Reshaping an antibody Fv against a Lactobacillus carboxymuconolactone decarboxylase family protein

An aspartate at the end of a helix offered its carboxylate to the antibody, with nonpolar side chains and an arginine nearby. It belonged to the target, a carboxymuconolactone decarboxylase family protein from Lactobacillus. Nothing here was measured: all structures and binding effects were computational predictions.

Target sequence: MSIKDEAQAAHANLLAKTDPEALERINHFAFDELQNDVDLPDRTKMLSTLAYLLGCQGLDEYKIMLPVALDNSVSPVGAKEVLYQAPDYLGLSRVLPFFKATNDILTARGIKLPLAG

Starting Fv: VH: EVQLQESGPSLVKPSQTLSLTCSVTGDSVTSGYWSWIRKFPGNKLEYMGYIYDDGQTNYHPSLKSRISITRDTSKNQYYLQLNSVTTEDTATYYCARQSAQYWGQGTSVTVSS VL: DIVLTQSPATLSVTPGDSVSLSCRASQSILIMLHWYQQKSHESPRLLIKYRSWLLSGIPSRFSGSGSGTDFTLSINSVETEDFGMYFCQQSYEMPYTFGGGTKLEIK

Backbone model:
């Protein structure tokens, strides 16, 4: 198992053993209730979510939510635009780990880098 | 709301190109991503590939040398071309949107001499 | 490629029974697991995406759980319209793959 796979699984494995009911409720709230209650286009919801996670430095959740965004009307170029806008506001050092995570996820999903746009 | 309908030939000879059309209503083919999925005899499903709203494509590695997914935004259609078919390409072909949230009815394609 | 193994291959039940269908991935796929139903002569229908996100219009007796490598689709009090094939599918990495299916049939 790659270091990437272990890092991506660590969050779920920790709570699944110690707090399985809490994990279930967190996932239900995050995916079932909040996503259905917001009156915005799916693309806008997903781009906003990625931007929030970047801003709060939620790398582990970003790695979960980026595939969701790509499945819900966010193109690879659109996802990268969130990152391209960020260094002027957050500083390059805070953004670089998200570039790496994004590239790893895009590559795993078969998307060629560099992107055409 | 979103509806997809496959069309194309039901019989294709080996070594020829299979060409299918997916007609989309209720959404634009420039929004989201659009997939081709096939079901072989024996209930095996294979995700063939997709085209994103910006026109980028991603294909199953085993098909990459023979598959092409394209679109025509003026007709709100997207297409599958599968070159050099063999009898092993006999399947029901589906078009689908957003990780297969919406599926077409499916079109049965037989590859036979 | 990520292999999804569904068990059992066939599950025979009486309407009113509650059942669980298993899908196991050959490596972690986080929550990138989706469940489909396919009845005879119909297209597959997406029931649940991202492990537990129940699609609009799908009865609340359907639910999904699990994470990482082990996933479960649960049907509380099976109804006659629920019989058919069930497939899991991962969207973690290309090629996206489907499980072999579980046939839910009337006893």
């Amino acid at each position: 198992m790659s270091i990437k796979d272990e890092a991506q699984a660590a969050h779920a494995n920790l709570l699944a053993k110690t707090d399985p009911e809490a994990l279930e409720r967190i996932n239900h709230f995050a995916f079932d209730e909040l996503q259905n209650d917001v009156d915005l286009p799916d693309r806008t919801k997903m781009l906003s979510t990625l931007a929030y996670l970047l801003g709060c430095q939620g790398l582990d959740e970003y790695k979960i939510m980026l595939p969701v965004a790509l499945d819900n009307s966010v193109s690879p170029v659109g996802a990268k635009e969130v990152l391209y806008q960020a260094p002027d506001y957050l500083g390059l050092s805070r953004v670089l780990p998200f570039f790496k995570a994004t590239n790893d996820i895009l590559t795993a999903r078969g998307i060629k880098l560099p992107l055409a746009g | 709301e979103v509806q997809l309908q496959e069309s194309g030939p039901s019989l294709v000879k080996p070594s020829q190109t299979l060409s299918l059309t997916c007609s989309v209503t209720g959404d634009s083919v420039t929004s989201g991503y659009w997939s081709w999925i096939r079901k072989f005899p024996g209930n095996k499903l294979e995700y063939m590939g997709y085209i994103y709203d910006d026109g980028q494509t991603n294909y199953h590695p085993s098909l990459k040398s023979r598959i092409s997914i394209t679109r025509d935004t003026s007709k709100n259609q997207y297409y599958l071309q599968l070159n050099s078919v063999t009898t092993e390409d006999t399947a029901t072909y589906y078009c689908a949107r957003q990780s297969a949230q919406y599926w077409g009815q499916g079109t049965s394609v037989t590859v036979s001499s | 490629d990520i292999v999804l193994t569904q068990s059992p291959a066939t599950l025979s039940v009486t309407p009113g029974d509650s059942v669980s269908l298993s899908c196991r991935a050959s490596q972690s796929i986080l929550i990138m697991l989706h469940w489909y139903q396919q009845k005879s002569h119909e297209s597959p229908r997406l029931l649940i995406k991202y492990r537990s996100w129940l699609l609009s219009g799908i009865p609340s007796r359907f639910s999904g759980s699990g994470s990482g490598t082990d996933f479960t689709l649960s049907i509380n009090s099976v109804e006659t319209e629920d019989f058919g094939m069930y497939f899991c599918q991962q969207s973690y990495e290309m090629p996206y793959t489907f499980g072999g299916g579980t046939k839910l049939e009337i006893k």

Heavy- and light-chain residues carry the prefixes H: and L:, target residues have none, and numbering runs sequentially along each chain. In the starting model the aspartate, D71, accepted hydrogen bonds from H:Y33, H:S99 and L:Y50. H:Y50, L:S91 and L:Y96 hydrogen-bonded to R109, while L:I31 and L:M32 lay against I64. In each round, a script made substitutions in the best design so far, called the template.

The first round combined L:L30I, L:W53F, L:Y92L and L:Y96L, which together were predicted to reduce affinity greatly. L:Y96 in CDR-L3 had hydrogen-bonded to R109, as a leucine side chain cannot, whereas the other replaced residues had made little or no steady contact. Losing that bond may have mattered, but the variant could not be placed reliably on the target and no single cause could be identified.

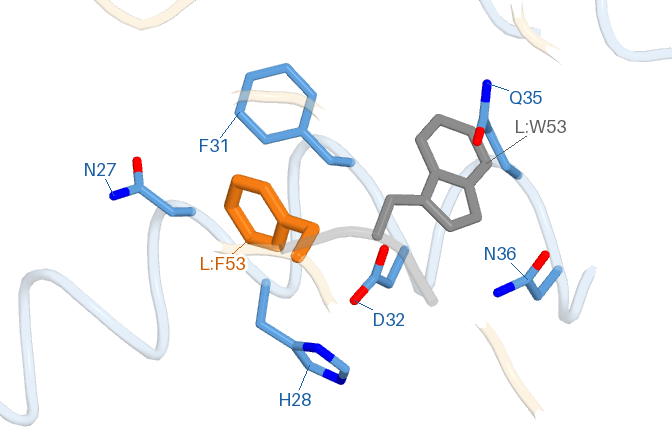
L:W53F near target H28, F31 and Q35, with the old side chain gray, the new one orange and target residues blue. In every panel, a dashed line is a polar contact in that particular model; the description keeps to bonds found in a majority of the models.

With H:Y33N and L:Y50V, computed binding came out far weaker than for the template. These tyrosines, in CDR-H1 and CDR-L2, had both hydrogen-bonded to D71, and L:Y50 had also rested against V68. No dependable complex emerged. Shortening both plausibly left the carboxylate short of partners.

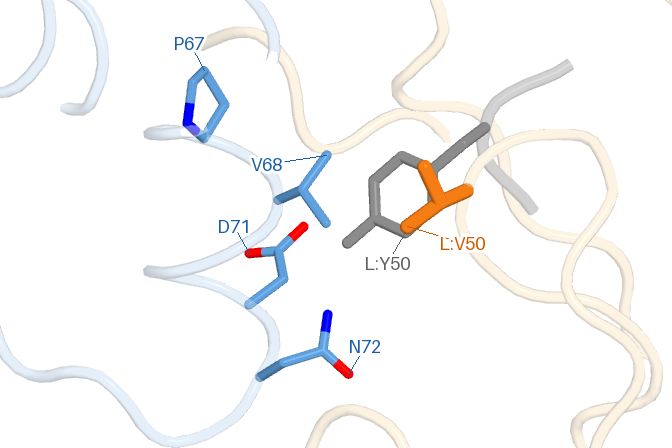
L:Y50V with target P67, V68, D71 and N72.

In the L:E93Q variant, predicted recognition of the target was about equal to that of the template. The CDR-L3 glutamate had leaned on A108, and glutamine only grazed it. The charge seemed unimportant beside this small nonpolar residue, and the template was retained.

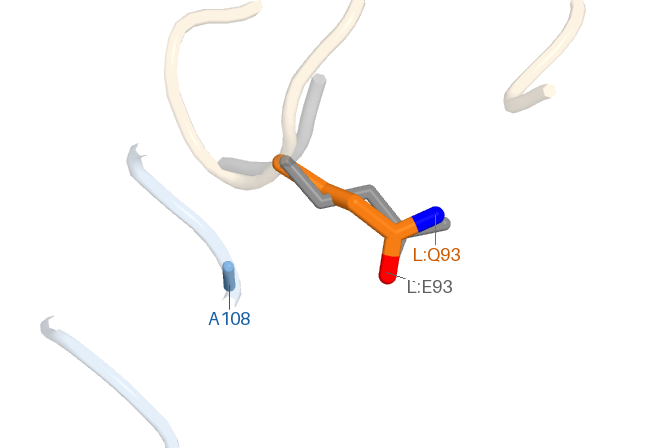
L:E93Q beside target A108, with the old binder superimposed on the new pose.

Swapping in H:Y52M and L:S28V left the Fv predicted to bind much like the template. Methionine took over the CDR-H2 tyrosine's contact with P76, suggesting that another large hydrophobic group could serve, and L:28 in CDR-L1 made no lasting contact in either form. The H:S99 bond to D71 and the L:M32 contact with I64 disappeared at no evident cost. Neither substitution was kept.

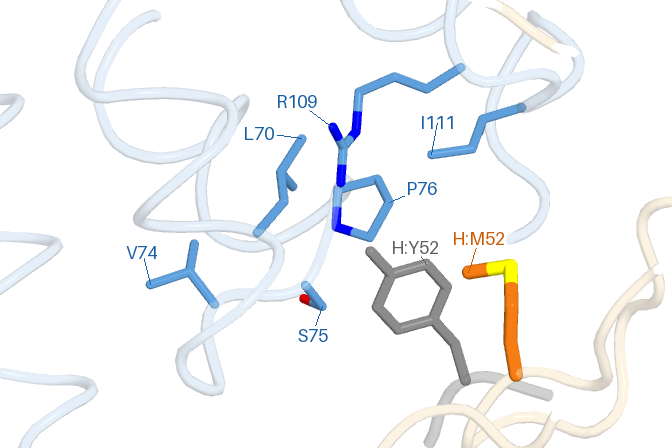
H:Y52M among target L70, P76 and I111.

For H:G32Y with L:I31R, the computed verdict was much worse binding. L:I31 in CDR-L1 had lain against I64, a hydrophobic neighbor poorly suited to a charged arginine. H:G32 had no steady contact, though a bulky ring there could have disturbed CDR-H1. With no trustworthy model of the complex, both explanations remained conjecture.

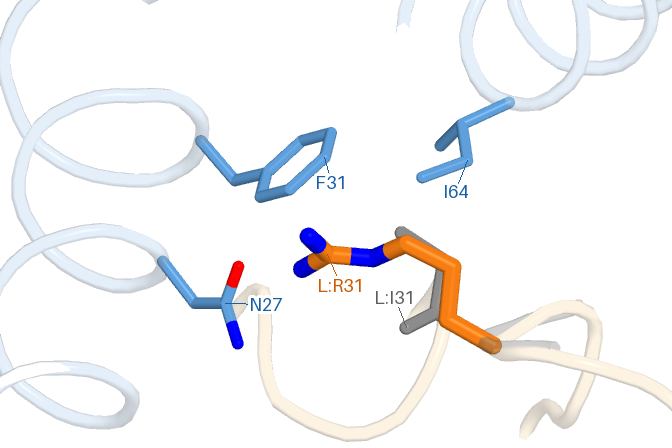
L:I31R near target N27, F31 and I64, with the variant superimposed on the earlier pose.

Adding H:Y33N alone was expected to make binding essentially no different. The Fv shifted, and asparagine bonded to the L70 backbone instead of to D71, while H:S99 lost its bond to D71 and L:Y50 its packing there. The substitution was not kept, but its tolerance suggested that the second round's loss came from L:Y50V or from the pairing.

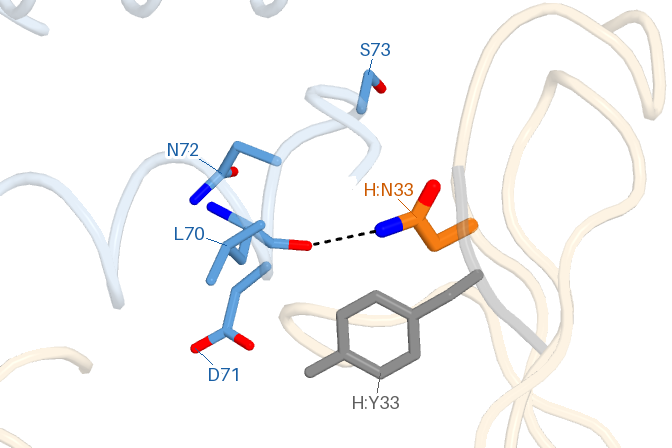
H:Y33N beside target L70, D71 and N72.

Compared with the template, L:S91N was predicted to enhance affinity. This CDR-L3 position kept its backbone hydrogen bond to R109, and the longer amide side chain also reached D71, although L:M32 lost touch with I64. Giving the carboxylate another donor probably explained the gain, as one residue now linked the aspartate and the arginine. This variant became the template.

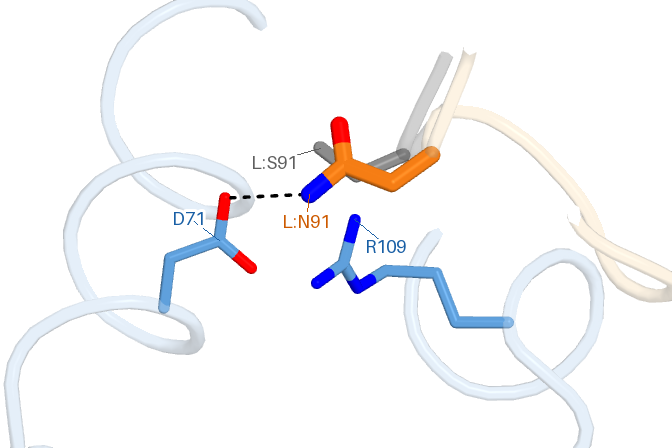
L:S91N with target D71 and R109.

With H:S99Y, L:I31M, L:M32V and L:N91R together, modelled binding came out far weaker. The substitutions altered the CDR-L1 residues lying on I64 and P67, enlarged a CDR-H3 serine that skimmed D71, and replaced the newly gained asparagine. Arginine can pair with aspartate, but here it might have crowded the site or repelled R109. No credible binding arrangement was found to test that idea.

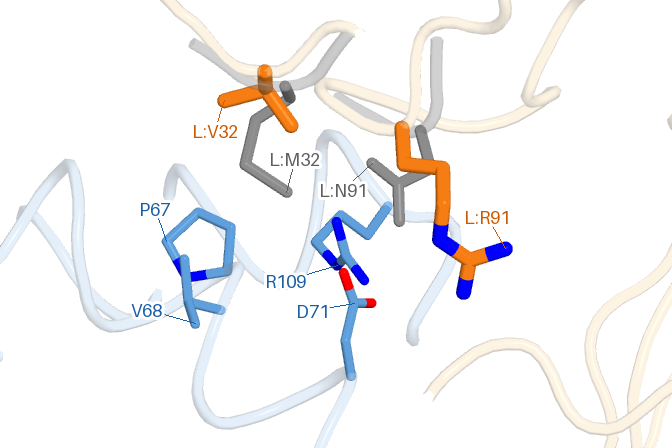
L:N91R and L:M32V near target P67, V68, D71 and R109, with the variant superimposed on the earlier pose.

In the variant carrying L:W53I and L:N91T, predicted recognition was poorer than in the template. Threonine preserved the bonds to D71 and R109. The CDR-L2 tryptophan had covered F31 and Q35, whereas isoleucine reached only F31. Either the smaller contact surface or a less favorable threonine geometry could have been responsible, and both substitutions were discarded.

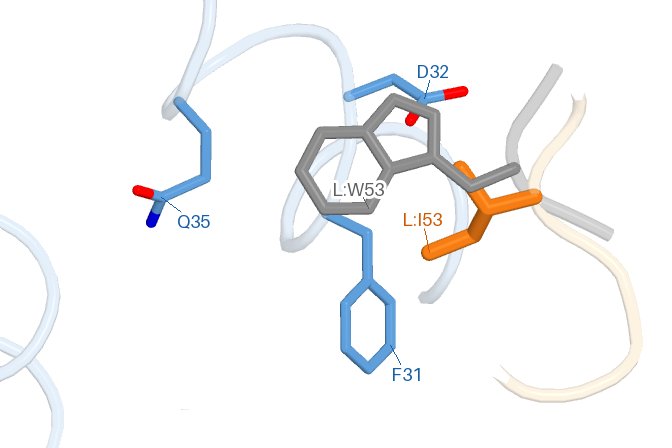
L:W53I beside target F31, D32 and Q35.

Swapping in L:Y96F gave a weaker predicted binder. Phenylalanine still lay against R109 but lacked the hydroxyl that had hydrogen-bonded to it. The Fv moved, losing the L:Y50 bond to N72 and the L:W53 contact with F31. New interactions, including a salt bridge from L:K49 to E6 and a bond from L:R51 to N13, did not compensate. The hydroxyl apparently helped hold the Fv in register.

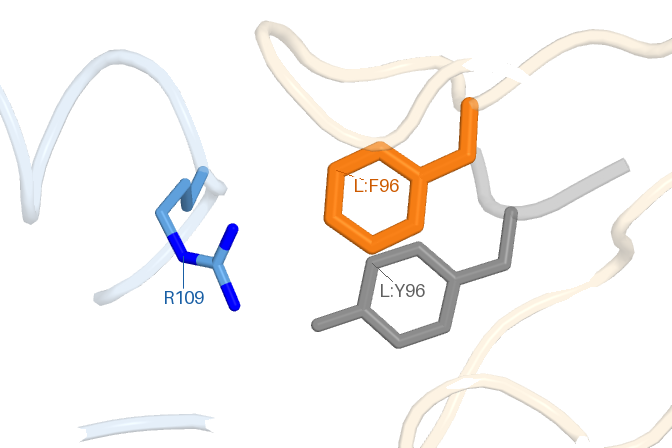
L:Y96F beside target R109.

For H:S99P with L:Y92L, the computed verdict was better binding. Proline in CDR-H3 settled against D71, which serine had only brushed, and leucine in CDR-L3 met P67 in place of the tyrosine's marginal contacts with A108 and R109. As the Fv repositioned, H:N58 gained a bond to the R109 backbone and L:M94 left G110. Closer packing was a plausible cause, though the credit could not be divided. Both entered the template.

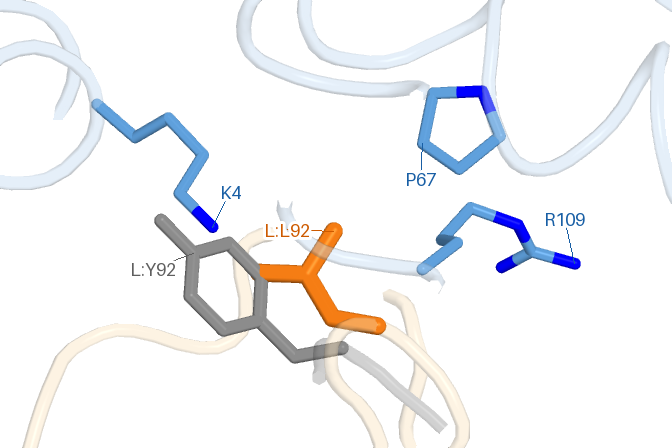
L:Y92L with target K4, P67 and R109.

Adding H:Q98K, L:M32Q, L:Y50M and L:W53K was expected to make binding much weaker. L:M32 had covered P67 and L:W53 had covered V68, nonpolar surfaces less suited to glutamine and lysine. Methionine could not reproduce the L:Y50 bonds to D71 and N72, while H:Q98 had made no steady contact. The complex was too uncertain to show which change mattered.

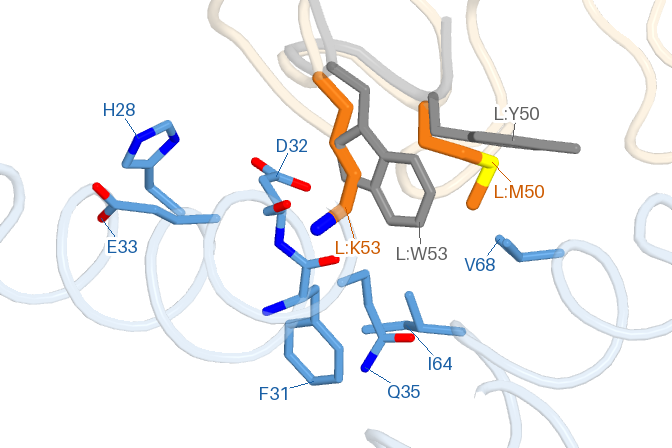
L:W53K and L:Y50M near target F31, I64 and V68, with the variant superimposed on the earlier pose.

The combination of H:Q56N, H:T57D, L:W53I and L:E93Q was predicted to enhance affinity over the template. L:Q93 stayed against A108, L:I53 gave up the tryptophan's contact with V68, and neither new CDR-H2 residue touched the target steadily, although H:Q56 had grazed I111. Nearby, H:Y52 gained packing on I111. These contacts did not readily explain the improvement, but the tryptophan was evidently dispensable in this setting. All four were carried forward.

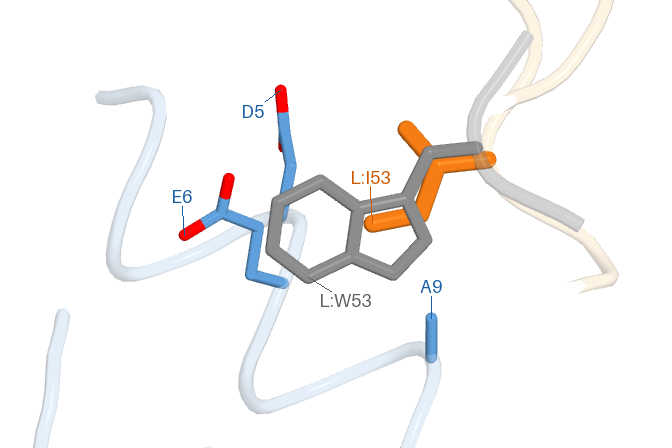
L:W53I with target D5, E6 and A9, with the old binder superimposed on the new pose.

With H:Y50E, H:N58L, H:P99L and L:Y50D, computed binding came out far weaker than for the template. In CDR-H2, glutamate lost the tyrosine's bond to the R109 backbone, and H:L58 exchanged backbone hydrogen bonds for packing on G110 and I111. H:L99 lay against D71, but the Fv shifted and L:L92 left P67. L:D50 still bonded to N72, yet put a negative charge next to D71, a repulsion that probably contributed to the loss.

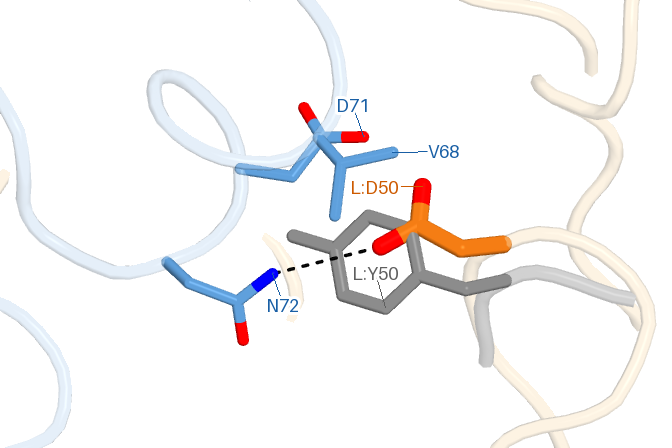
L:Y50D near target V68, D71 and N72, with the old binder superimposed on the new pose.

In the variant with L:I31M and L:Y50S, predicted recognition was far poorer. Methionine maintained the contact with I64. Serine still touched V68 but made none of the tyrosine's bonds to D71 and N72, and L:Q93 left A108. Although L:K49 picked up N72, the likeliest explanation was that serine could not deliver its hydroxyl as far as tyrosine had.

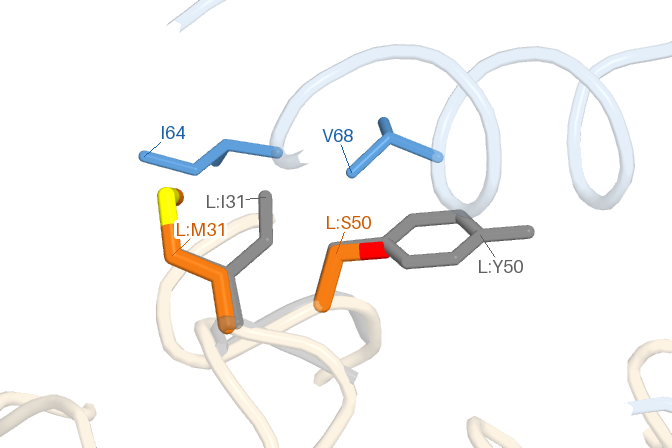
L:Y50S and L:I31M with target I64 and V68, with the old binder superimposed on the new pose.

Swapping in L:M32F left the Fv a weaker predicted binder. Methionine had fitted against P67 and V68, whereas phenylalanine met I64 and P67. Meanwhile L:Y50 lost its bond to N72 and L:L92 its contact with P67. The rigid ring suited the patch chemically but seemed to displace neighbors that the flexible methionine had accommodated.

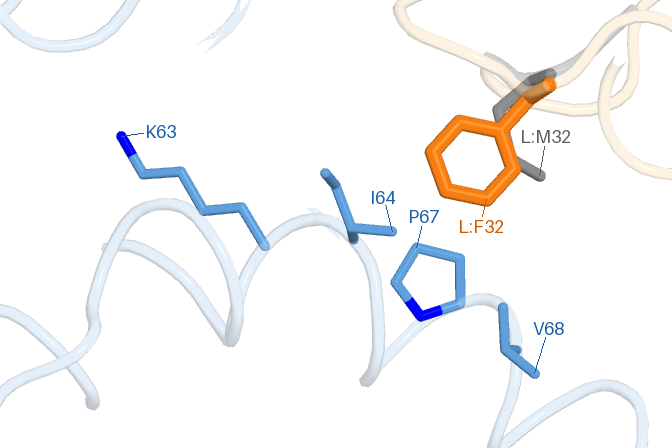
L:M32F among target K63, I64, P67 and V68, with the old binder superimposed on the new pose.

For H:Y33M with H:N58A, the computed verdict was better binding. Methionine gave up the bond that H:Y33 by then made to the L70 backbone and only skimmed L70 and D71. Alanine stayed against G110 without the asparagine's bonds to the R109 and G110 backbone. However, H:Y52 now bonded to the L70 backbone and packed on its side chain, and H:Y50 gained I111. The smaller residues may together have let these tyrosines settle closer, and both substitutions were kept.

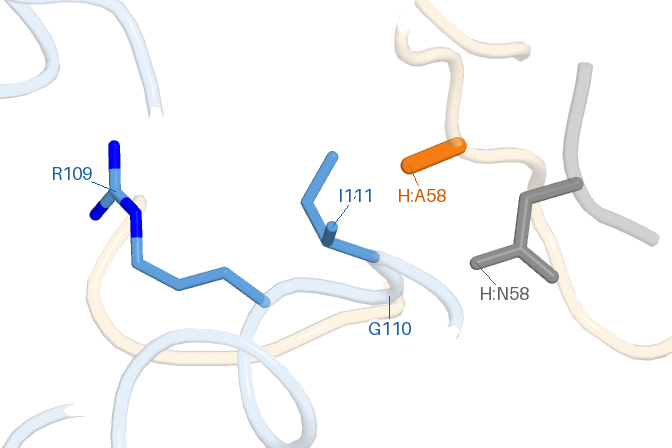
H:N58A beside target R109, G110 and I111.

This variant was the best overall, with a confidently modelled interface and far better predicted binding than the starting Fv. It carried H:Y33M, H:Q56N, H:T57D, H:N58A, H:S99P, L:W53I, L:S91N, L:Y92L and L:E93Q. In its model, H:D54 also bonded to S75 and the V77 backbone, and H:N56 reached I111, L115 and A116.

Final Fv: VH: EVQLQESGPSLVKPSQTLSLTCSVTGDSVTSGMWSWIRKFPGNKLEYMGYIYDDGNDAYHPSLKSRISITRDTSKNQYYLQLNSVTTEDTATYYCARQPAQYWGQGTSVTVSS VL: DIVLTQSPATLSVTPGDSVSLSCRASQSILIMLHWYQQKSHESPRLLIKYRSILLSGIPSRFSGSGSGTDFTLSINSVETEDFGMYFCQQNLQMPYTFGGGTKLEIK

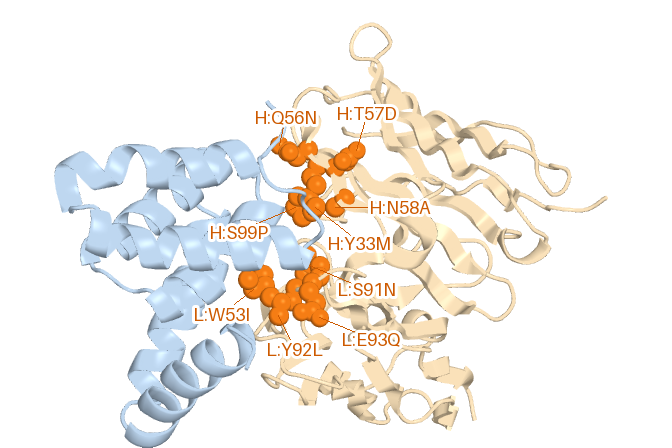
The final complex, with the target pale blue, the binder pale orange and side chains that differ from the start as orange spheres.

The predictions favored neutral hydrogen-bond donors around D71: asparagine at L:91 and tyrosine at L:50, which also reached N72 and covered V68. Every variant lacking that tyrosine fared far worse, although it was never replaced alone. Around R109, they favored the hydroxyl of L:Y96, accompanied by bonds involving the backbone from H:Y50, L:N91 and, at A108, L:M94. The I64 and P67 patch suited aliphatic or flexible hydrophobic side chains such as L:I31 and L:M32. Against L70, P76 and I111, the best model placed H:Y52, with a small H:A58 over G110, while H:33 and L:93 tolerated change. On this computed evidence, a design should avoid a negative charge beside D71, a short side chain at L:50, phenylalanine at L:32 or L:96, and probably charged groups against the hydrophobic patch.